# Shaping a nanobody against a bacterial DNA repair methyltransferase

The target is a bacterial methylated-DNA--protein-cysteine methyltransferase, from a family that repairs DNA by transferring alkyl groups from damaged bases to a cysteine. The nanobody (VHH) is modelled on a site where a helix, bearing both hydrophobic and acidic side chains, meets neighbouring loops. All structures and binding effects described here are computed, and none has been measured.

Target sequence: MTVPNLFEQVYGLVRQVPSGRVVTYGQVAWALGRPRIARQVGWAMRACPNDVPWHRVVNGQGRLSTRPKIGNVNPQRMLLEAEGVHFELDGRIDLVVYGWDGWQQG

Starting nanobody: EVQVVESGGGLVQPGGSLRLSCAASGFTSTWIDKVMGWYRQAPGNQHERVAIINSEGSTNYPDSVKGRFTISRDNAKNTGYLQMNSLKSEDTAVYYCATLALGRGPSWYQYWGQGTQVTVSS

The two are predicted to dock like this:
């Protein structure tokens, strides 16, 4: 079997997102040439291996999809803040500043 | 059962120093934390992040403590530290250690300690 399945293709793209940057679910879907599969990208992130930086994938408005338990901080936010990502007062990430736009040819 | 325990709090005069420790126990050999942070809460306030460090050693601090507090970790011992220098009365709070570590399955879990009191009295 030489062709990666959809989830493995998603993981390969997400592994390339640099520390301190984020992408959206739609951006990943578009990079695969399949712009309508953003929901399936989300499913892949919930099932991903430990080495995939799932925390760098956010929604199209720069918001996290997970909610913390009472008294806890959001785990995705912990990971992003350690990478230097700033959160606005309303919990949004400024995608102009922190968005990554490059599954570019190297 | 994974446990996180803070220690090193106490009473100190303004300008003084304290070093807090965060010991994690109950891990198997396969448990690896992704990030550890120190948070504080004074009565009537929400938790404030005062330091965070990831597995690669990258650190971040809010301006209120930058230059005075230093987070560090000893991965071999699953222990984190917060060196607090030039303490001010505004630093009085209960300090909590939180870590995000691989749990008993494929999922990452957040663990919090019970807190250690730091009191800076004039």
């Amino acid at each position: 079997m030489t062709v990666p399945n959809l989830f493995e293709q998603v993981y390969g793209l997400v592994r390339q997102v640099p520390s301190g940057r984020v992408v959206t679910y739609g951006q990943v879907a578009w990079a695969l040439g399949r712009p309508r599969i953003a929901r399936q990208v989300g499913w892949a992130m919930r099932a991903c291996p430990n080495d995939v930086p799932w925390h760098r994938v956010v929604n199209g408005q720069g918001r996290l999809s997970t909610r913390p338990k009472i008294g806890n901080v959001n785990p995705q936010r912990m990971l992003l803040e350690a990478e230097g990502v700033h959160f606005e007062l309303d919990g949004r990430i400024d995608l102009v500043v922190y968005g990554w736009d490059g599954w570019q040819q190297g | 059962e994974v446990q996180v325990v803070e220690s090193g709090g106490g009473l100190v005069q303004p300008g003084g120093s304290l070093r807090l420790s965060c010991a994690a126990s109950g891990f198997t050999s396969t448990w690896i934390d992704k990030v550890m942070g120190w948070y504080r809460q004074a009565p009537g306030n929400q938790h404030e992040r005062v330091a965070i460090i990831n597995s690669e050693g990258s650190t971040n601090y809010p301006d209120s403590v930058k230059g005075r507090f230093t987070i560090s970790r000893d991965n071999a011992k699953n222990t984190g530290y917060l060196q607090m220098n030039s303490l001010k009365s505004e630093d009085t709070a209960v300090y909590y250690c939180a870590t995000l570590a691989l749990g008993r399955g494929p999922s990452w879990y957040q663990y919090w300690g019970q807190g250690t009191q730091v009191t800076v009295s004039s």

Numbering runs sequentially along each chain and follows no antibody scheme. At the start, binder residues K34, V35, I52, N54 and L100 cover the helix's hydrophobic face, made of target P75, M78, L79 and A82. Binder R49 forms a salt bridge with target E81, while binder S58 and N60 hydrogen-bond to the backbone near the helix's end. In the preceding loop, target V73 meets binder Y39, Q110 and W112.

Each step makes one edit to the incumbent, the best nanobody so far, and is judged against it.

## CDR2 at the helix and CDR3 at the adjoining loop

Step 1, N54W in CDR2, is predicted to be strongly deleterious. The asparagine rests against target A82, whereas the tryptophan variant cannot be placed reliably on the target. A large indole ring may not fit at this end of the helix.

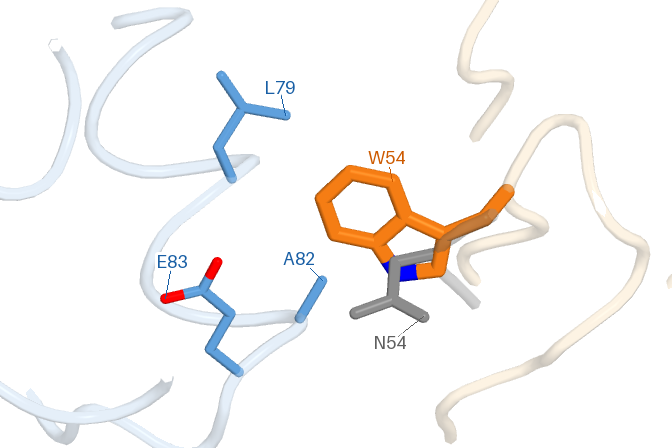
N54W near target L79, A82 and E83, with the old side chain gray, the new one orange and target residues blue. Each close-up shows one of several predicted models, with close polar atoms joined by dashes; the discussion ignores those that don't recur across predictions.

Step 2 makes Q110D in CDR3, and the modelled interaction gets much weaker. Glutamine hydrogen-bonds to the backbone of target V73; with aspartate, no trustworthy complex emerges. Aspartate is shorter, cannot donate a hydrogen bond and carries a charge that may be costly to bury.

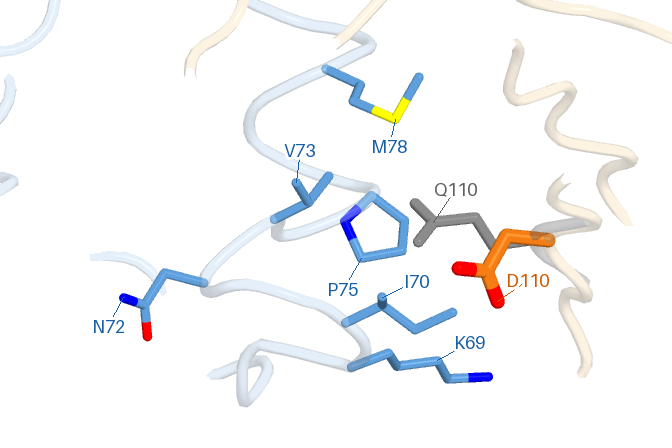
Q110D beside target K69, I70, N72, V73, P75 and M78.

In step 3, the CDR2 edit I52F is predicted to be severely damaging. Isoleucine lies against target M78 and A82, and phenylalanine leaves the binding mode uncertain. The space over the helix is probably too tight for a rigid aromatic ring.

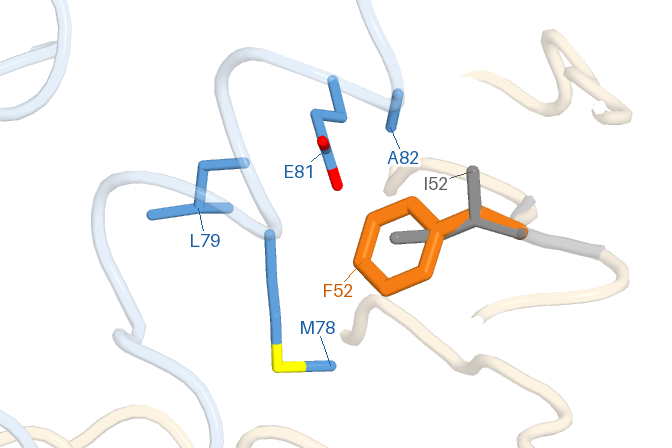
I52F, laid onto the earlier design's pose, with target M78, L79, E81 and A82.

Step 4, S58R in CDR2, is predicted to be neutral. Serine hydrogen-bonds to the backbone of target A82, while arginine bonds to the backbone of neighbouring E83 and leans against that residue. The trade appears even, and the incumbent keeps serine.

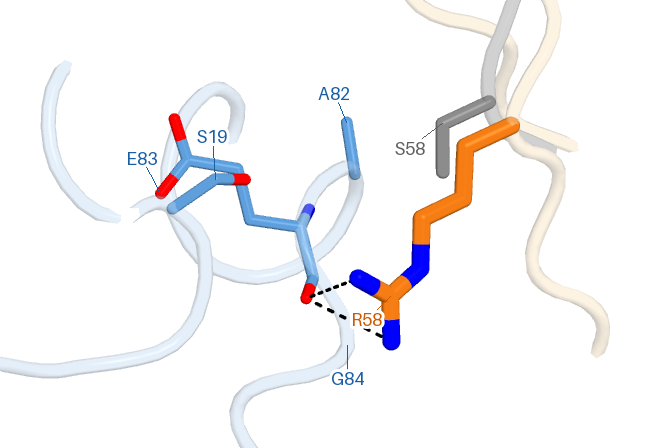
S58R with target S19, A82, E83 and G84.

With Q110E in step 5, the modelled interaction becomes far weaker. The glutamine bonds to target V73, but the glutamate variant has no dependable placement. Since the two side chains are nearly the same shape, the likely problem is the negative charge, perhaps compounded by losing a donor.

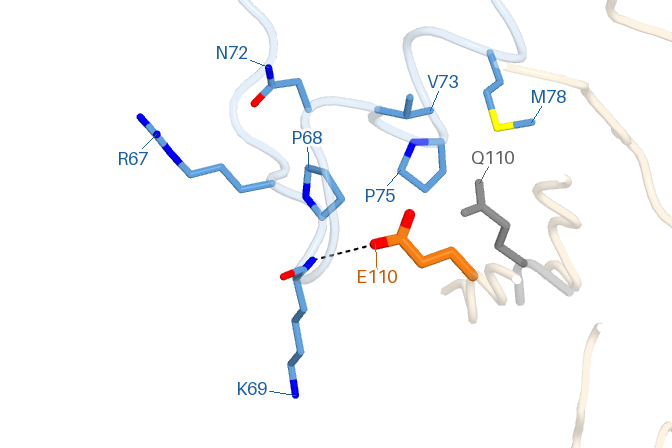
Q110E among target R67, P68, K69, N72, V73, P75 and M78.

Step 6 introduces L100V in CDR3, which is predicted to be tolerated. Leucine contacts target P75 and L79; valine keeps P75 and meets M78 instead of L79. Either aliphatic side chain seems to suit this hydrophobic patch, and leucine stays.

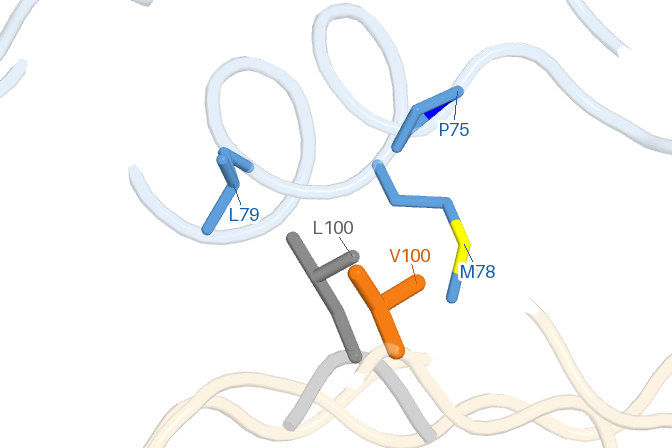
L100V with target P75, M78 and L79.

For Q110V, step 7, the prediction is neutral. Valine gives up the hydrogen bond to target V73 but settles against P75 and M78 on the helix. Nonpolar contact can apparently compensate for that bond, though without a gain the edit is not kept.

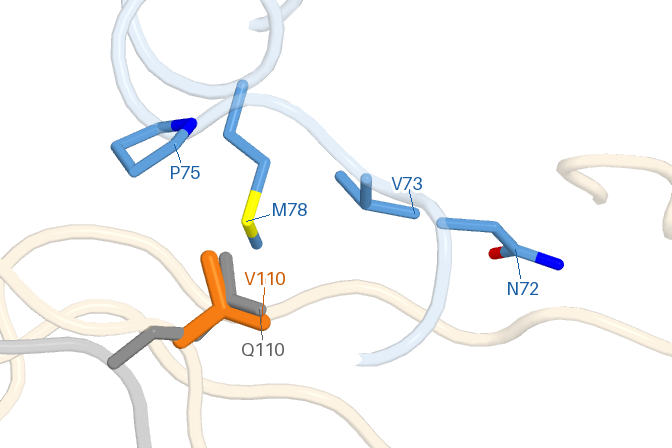
Q110V beside target N72, V73, P75 and M78.

Step 8 tries N54L and is predicted to be highly deleterious. Asparagine's contact with target A82 gives way to a complex that cannot be modelled with confidence. Leucine is much nearer asparagine's size than tryptophan is, so polarity or shape may matter as well as bulk.

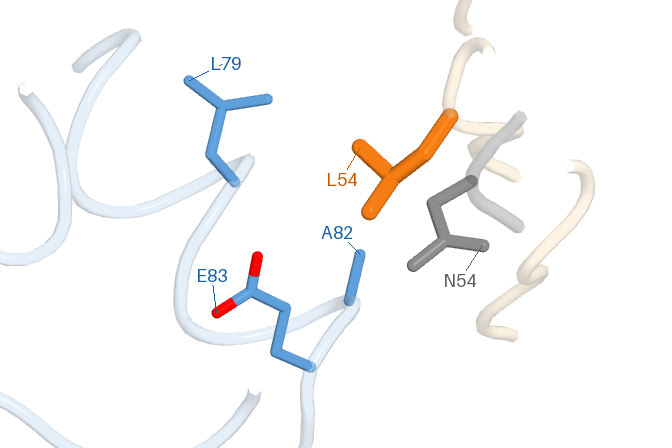
N54L near target L79, A82 and E83.

## CDR positions around the rim

Step 9, T59A in CDR2, is predicted to be beneficial and enters the incumbent. Neither residue keeps steady contact with the target, so contacts do not explain the gain. The position lies between binder S58 and N60, and might influence how they are presented to the helix.

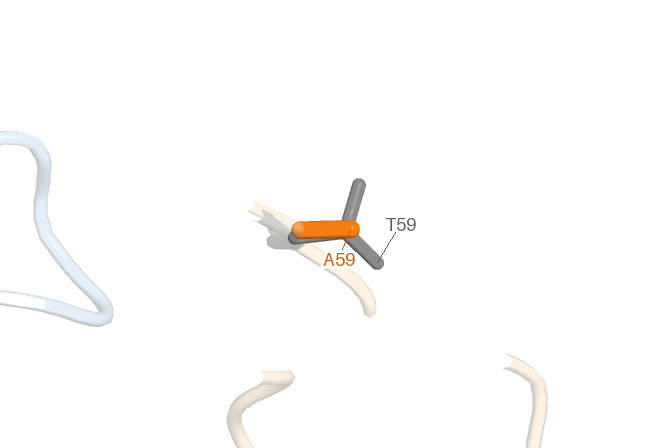
T59A, with no target residue close enough to draw.

In step 10, P106G in CDR3 makes the modelled interaction stronger and is carried forward with T59A. Proline only grazes target R46, and glycine only grazes target N50. Such faint contacts explain little, but removing the proline ring may let CDR3 adopt a more suitable shape.

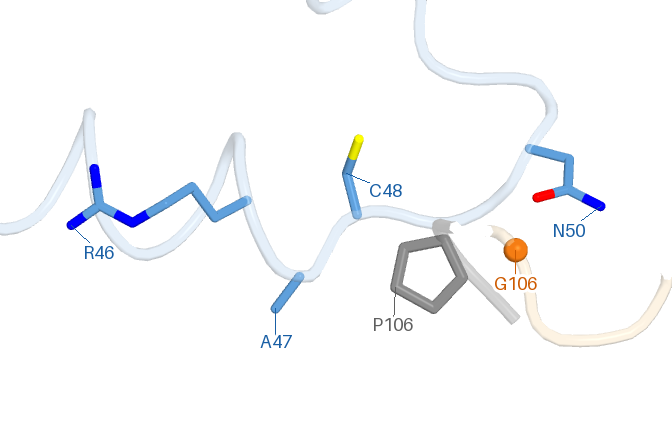
P106G near target R46, A47, C48 and N50.

Step 11 places T30G in CDR1 and is predicted to be very damaging. Threonine has no persistent target contact, yet the glycine variant finds no convincing binding mode. The contacts offer no reason; one possibility is that glycine loosens a loop that needs to hold its shape.

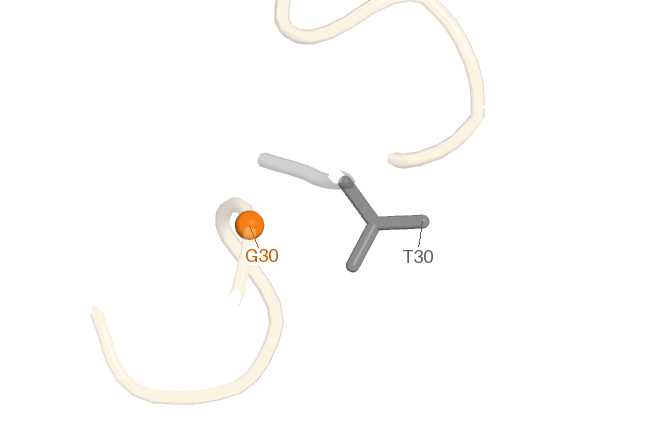
T30G, with no target residue within drawing range.

## Contacts along the target's loop and helix

Step 12 applies Q110D to the incumbent carrying T59A and P106G, and the modelled interaction again gets much weaker. Here glutamine lies against target N72 as well as bonding to V73, while the aspartate variant cannot be positioned reliably. The penalty for an acid thus holds in both backgrounds.

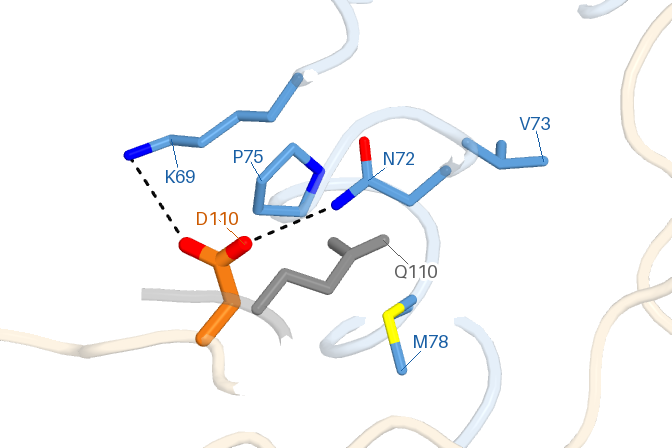
Q110D with target K69, N72, V73, P75 and M78.

Q110G, in step 13, is predicted to be strongly deleterious. Glycine loses the contacts with target N72 and V73 and merely brushes I70. Elsewhere, binder Y39 gains a hydrogen bond to target E81 and binder A98 meets target M78. However, binder R49 loses its salt bridge, and binder I52 and N54 part from target M78 and A82 respectively. Removing one side chain seems to shift the whole interface.

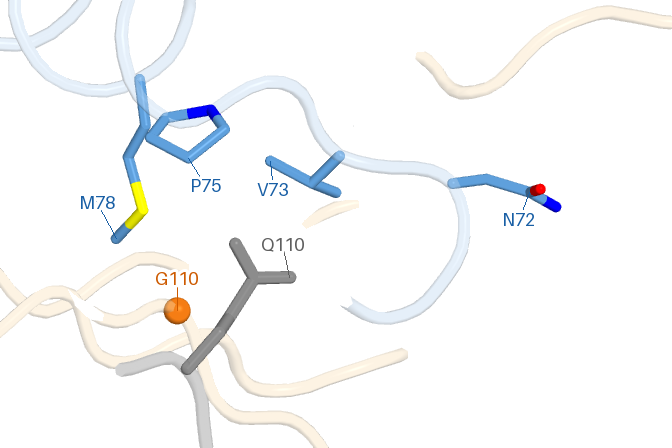
Q110G beside target N72, V73, P75 and M78.

Step 14 makes I52V, and the modelled interaction weakens. In this incumbent, isoleucine reaches target M78, E81 and A82, but the shorter valine misses M78. A new hydrogen bond from binder W112 to target N72 evidently does not compensate. Together with I52F, this suggests a narrow size preference.

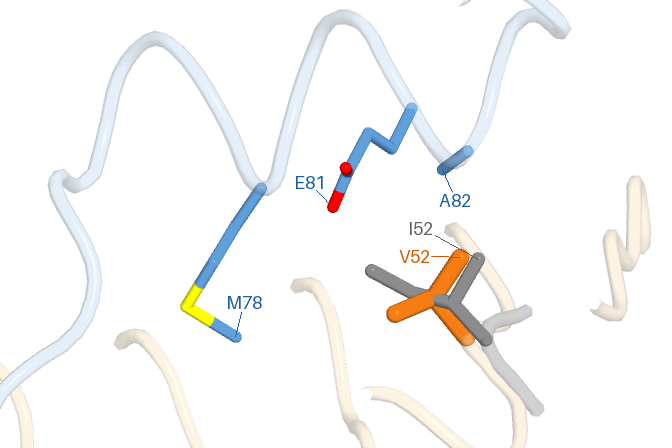
I52V with target M78, E81 and A82.

Step 15, S58N, is predicted to be tolerated, leaving the incumbent unchanged. Serine's hydrogen bond to target A82 dwindles to a glancing contact, while binder Q110 picks up target M78. That bond appears dispensable here, or is offset by the new contact.

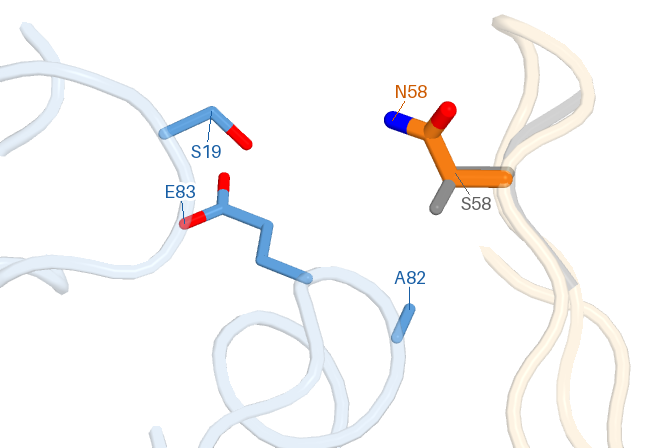
S58N near target S19, A82 and E83.

The edit in step 16, Q110S, is predicted to be deleterious. Serine keeps the backbone hydrogen bond to target V73 and nestles against that residue, but no longer contacts N72. Binder A98, Y109 and W112 gain contacts with target M78, I70 and N72 respectively, while binder S58 loses its bond to target A82. A short side chain may reach the loop only by disturbing the fit elsewhere.

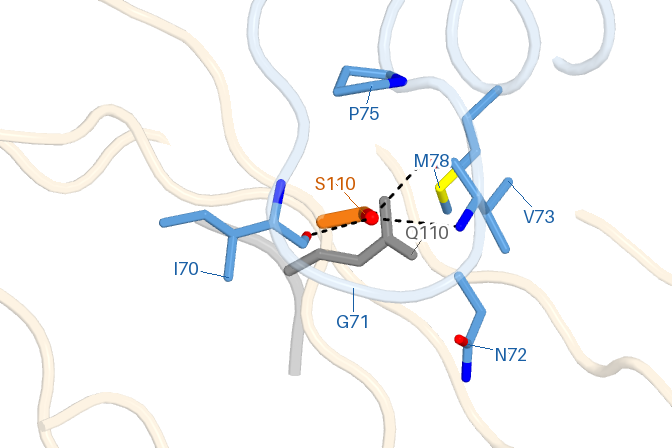
Q110S among target I70, G71, N72, V73, P75 and M78.

In step 17, N54D yields a weaker modelled interaction. Aspartate scarcely reaches target A82, where asparagine sits snugly, and binder S58 loses its bond to the same residue, although binder Q110 gains contact with target M78. A carboxylate is plausibly unwelcome near target E81 and E83 and the backbone carbonyls at the helix's end.

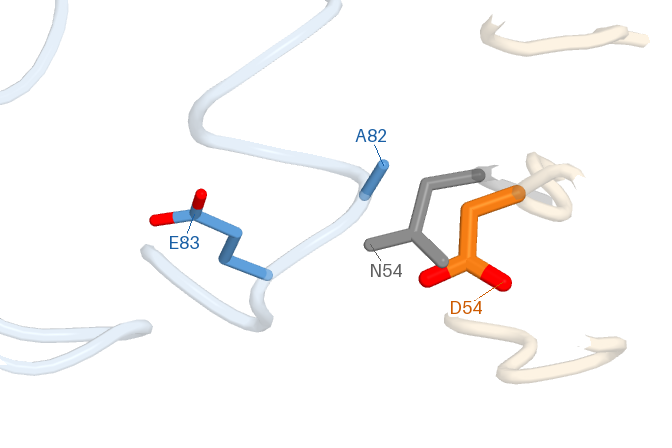
N54D beside target A82 and E83.

## The flanks of CDR1 and CDR3

Step 18, D33V in CDR1, is predicted to be advantageous and joins T59A and P106G in the incumbent. Neither side chain engages the target consistently, so any explanation is tentative. Removing a negative charge may help near an acidic site, or valine may steady the segment leading to binder V35.

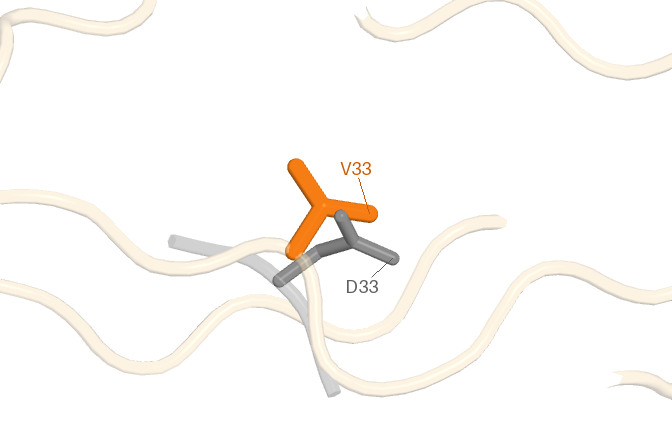
D33V, with no target residue near enough to show.

Step 19 makes G103S in CDR3, and the modelled interaction stays about the same. Glycine has no lasting target contact, and serine only skims target N50. The added hydroxyl seems to contribute little, and the incumbent retains glycine.

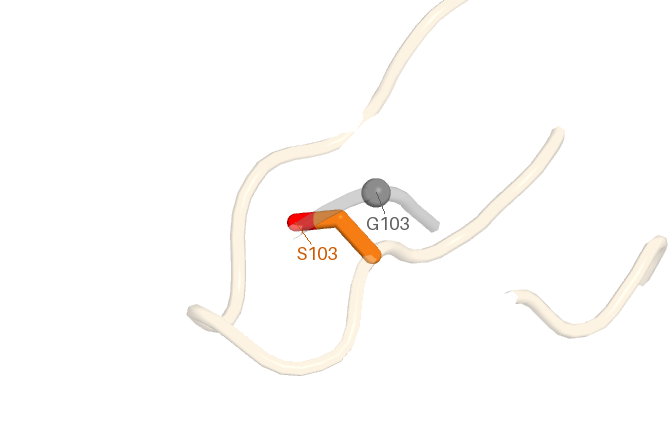
G103S, with no target residue close enough to appear.

## The interface as a whole

The best design in the series carries D33V, T59A and P106G: EVQVVESGGGLVQPGGSLRLSCAASGFTSTWIVKVMGWYRQAPGNQHERVAIINSEGSANYPDSVKGRFTISRDNAKNTGYLQMNSLKSEDTAVYYCATLALGRGGSWYQYWGQGTQVTVSS

Its predicted interaction is far more favourable than that of the start, with moderate confidence in the modelled interface. Most starting contacts persist, although binder K34 no longer rests on target L79. In CDR3, L102 now meets target N50 and W108 lies against target W54 and L79, additions that cannot be assigned to any single edit.

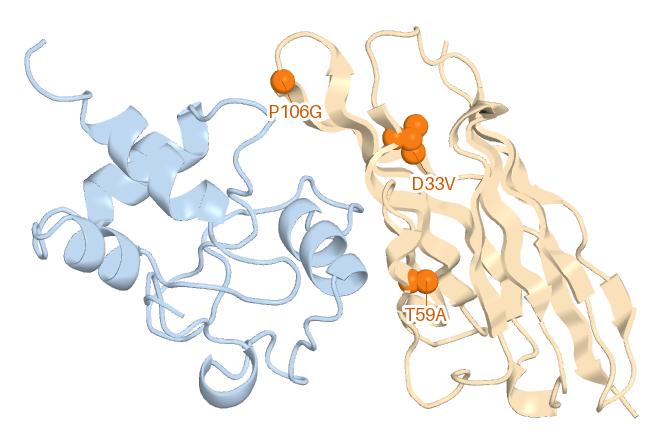
The whole final complex, with the target pale blue, the binder pale orange and side chains that differ from the start as orange spheres.

The predictions favor a binder that covers the target's helix with well-fitted aliphatic side chains at positions 35, 52 and 100. Isoleucine is preferred at 52, while 100 accepts leucine or valine. Near the helix's end, they favor keeping binder N54 against target A82, and the best design also retains the R49 salt bridge and the N60 backbone bonds, neither tested by an edit. Binder position 58 accepts serine, asparagine or arginine.

At the target's loop, the aromatic binder residues Y39 and W112 contact target V73, and binder position 110 does best with an uncharged side chain of some substance: glutamine to bond with the loop, or valine to lean on the helix. Outside the main contacts, the predictions favor binder V33, A59 and G106. They disfavor acids at binder positions 54 and 110, leucine or tryptophan at 54, phenylalanine or valine at 52, glycine or serine at 110, and glycine at 30.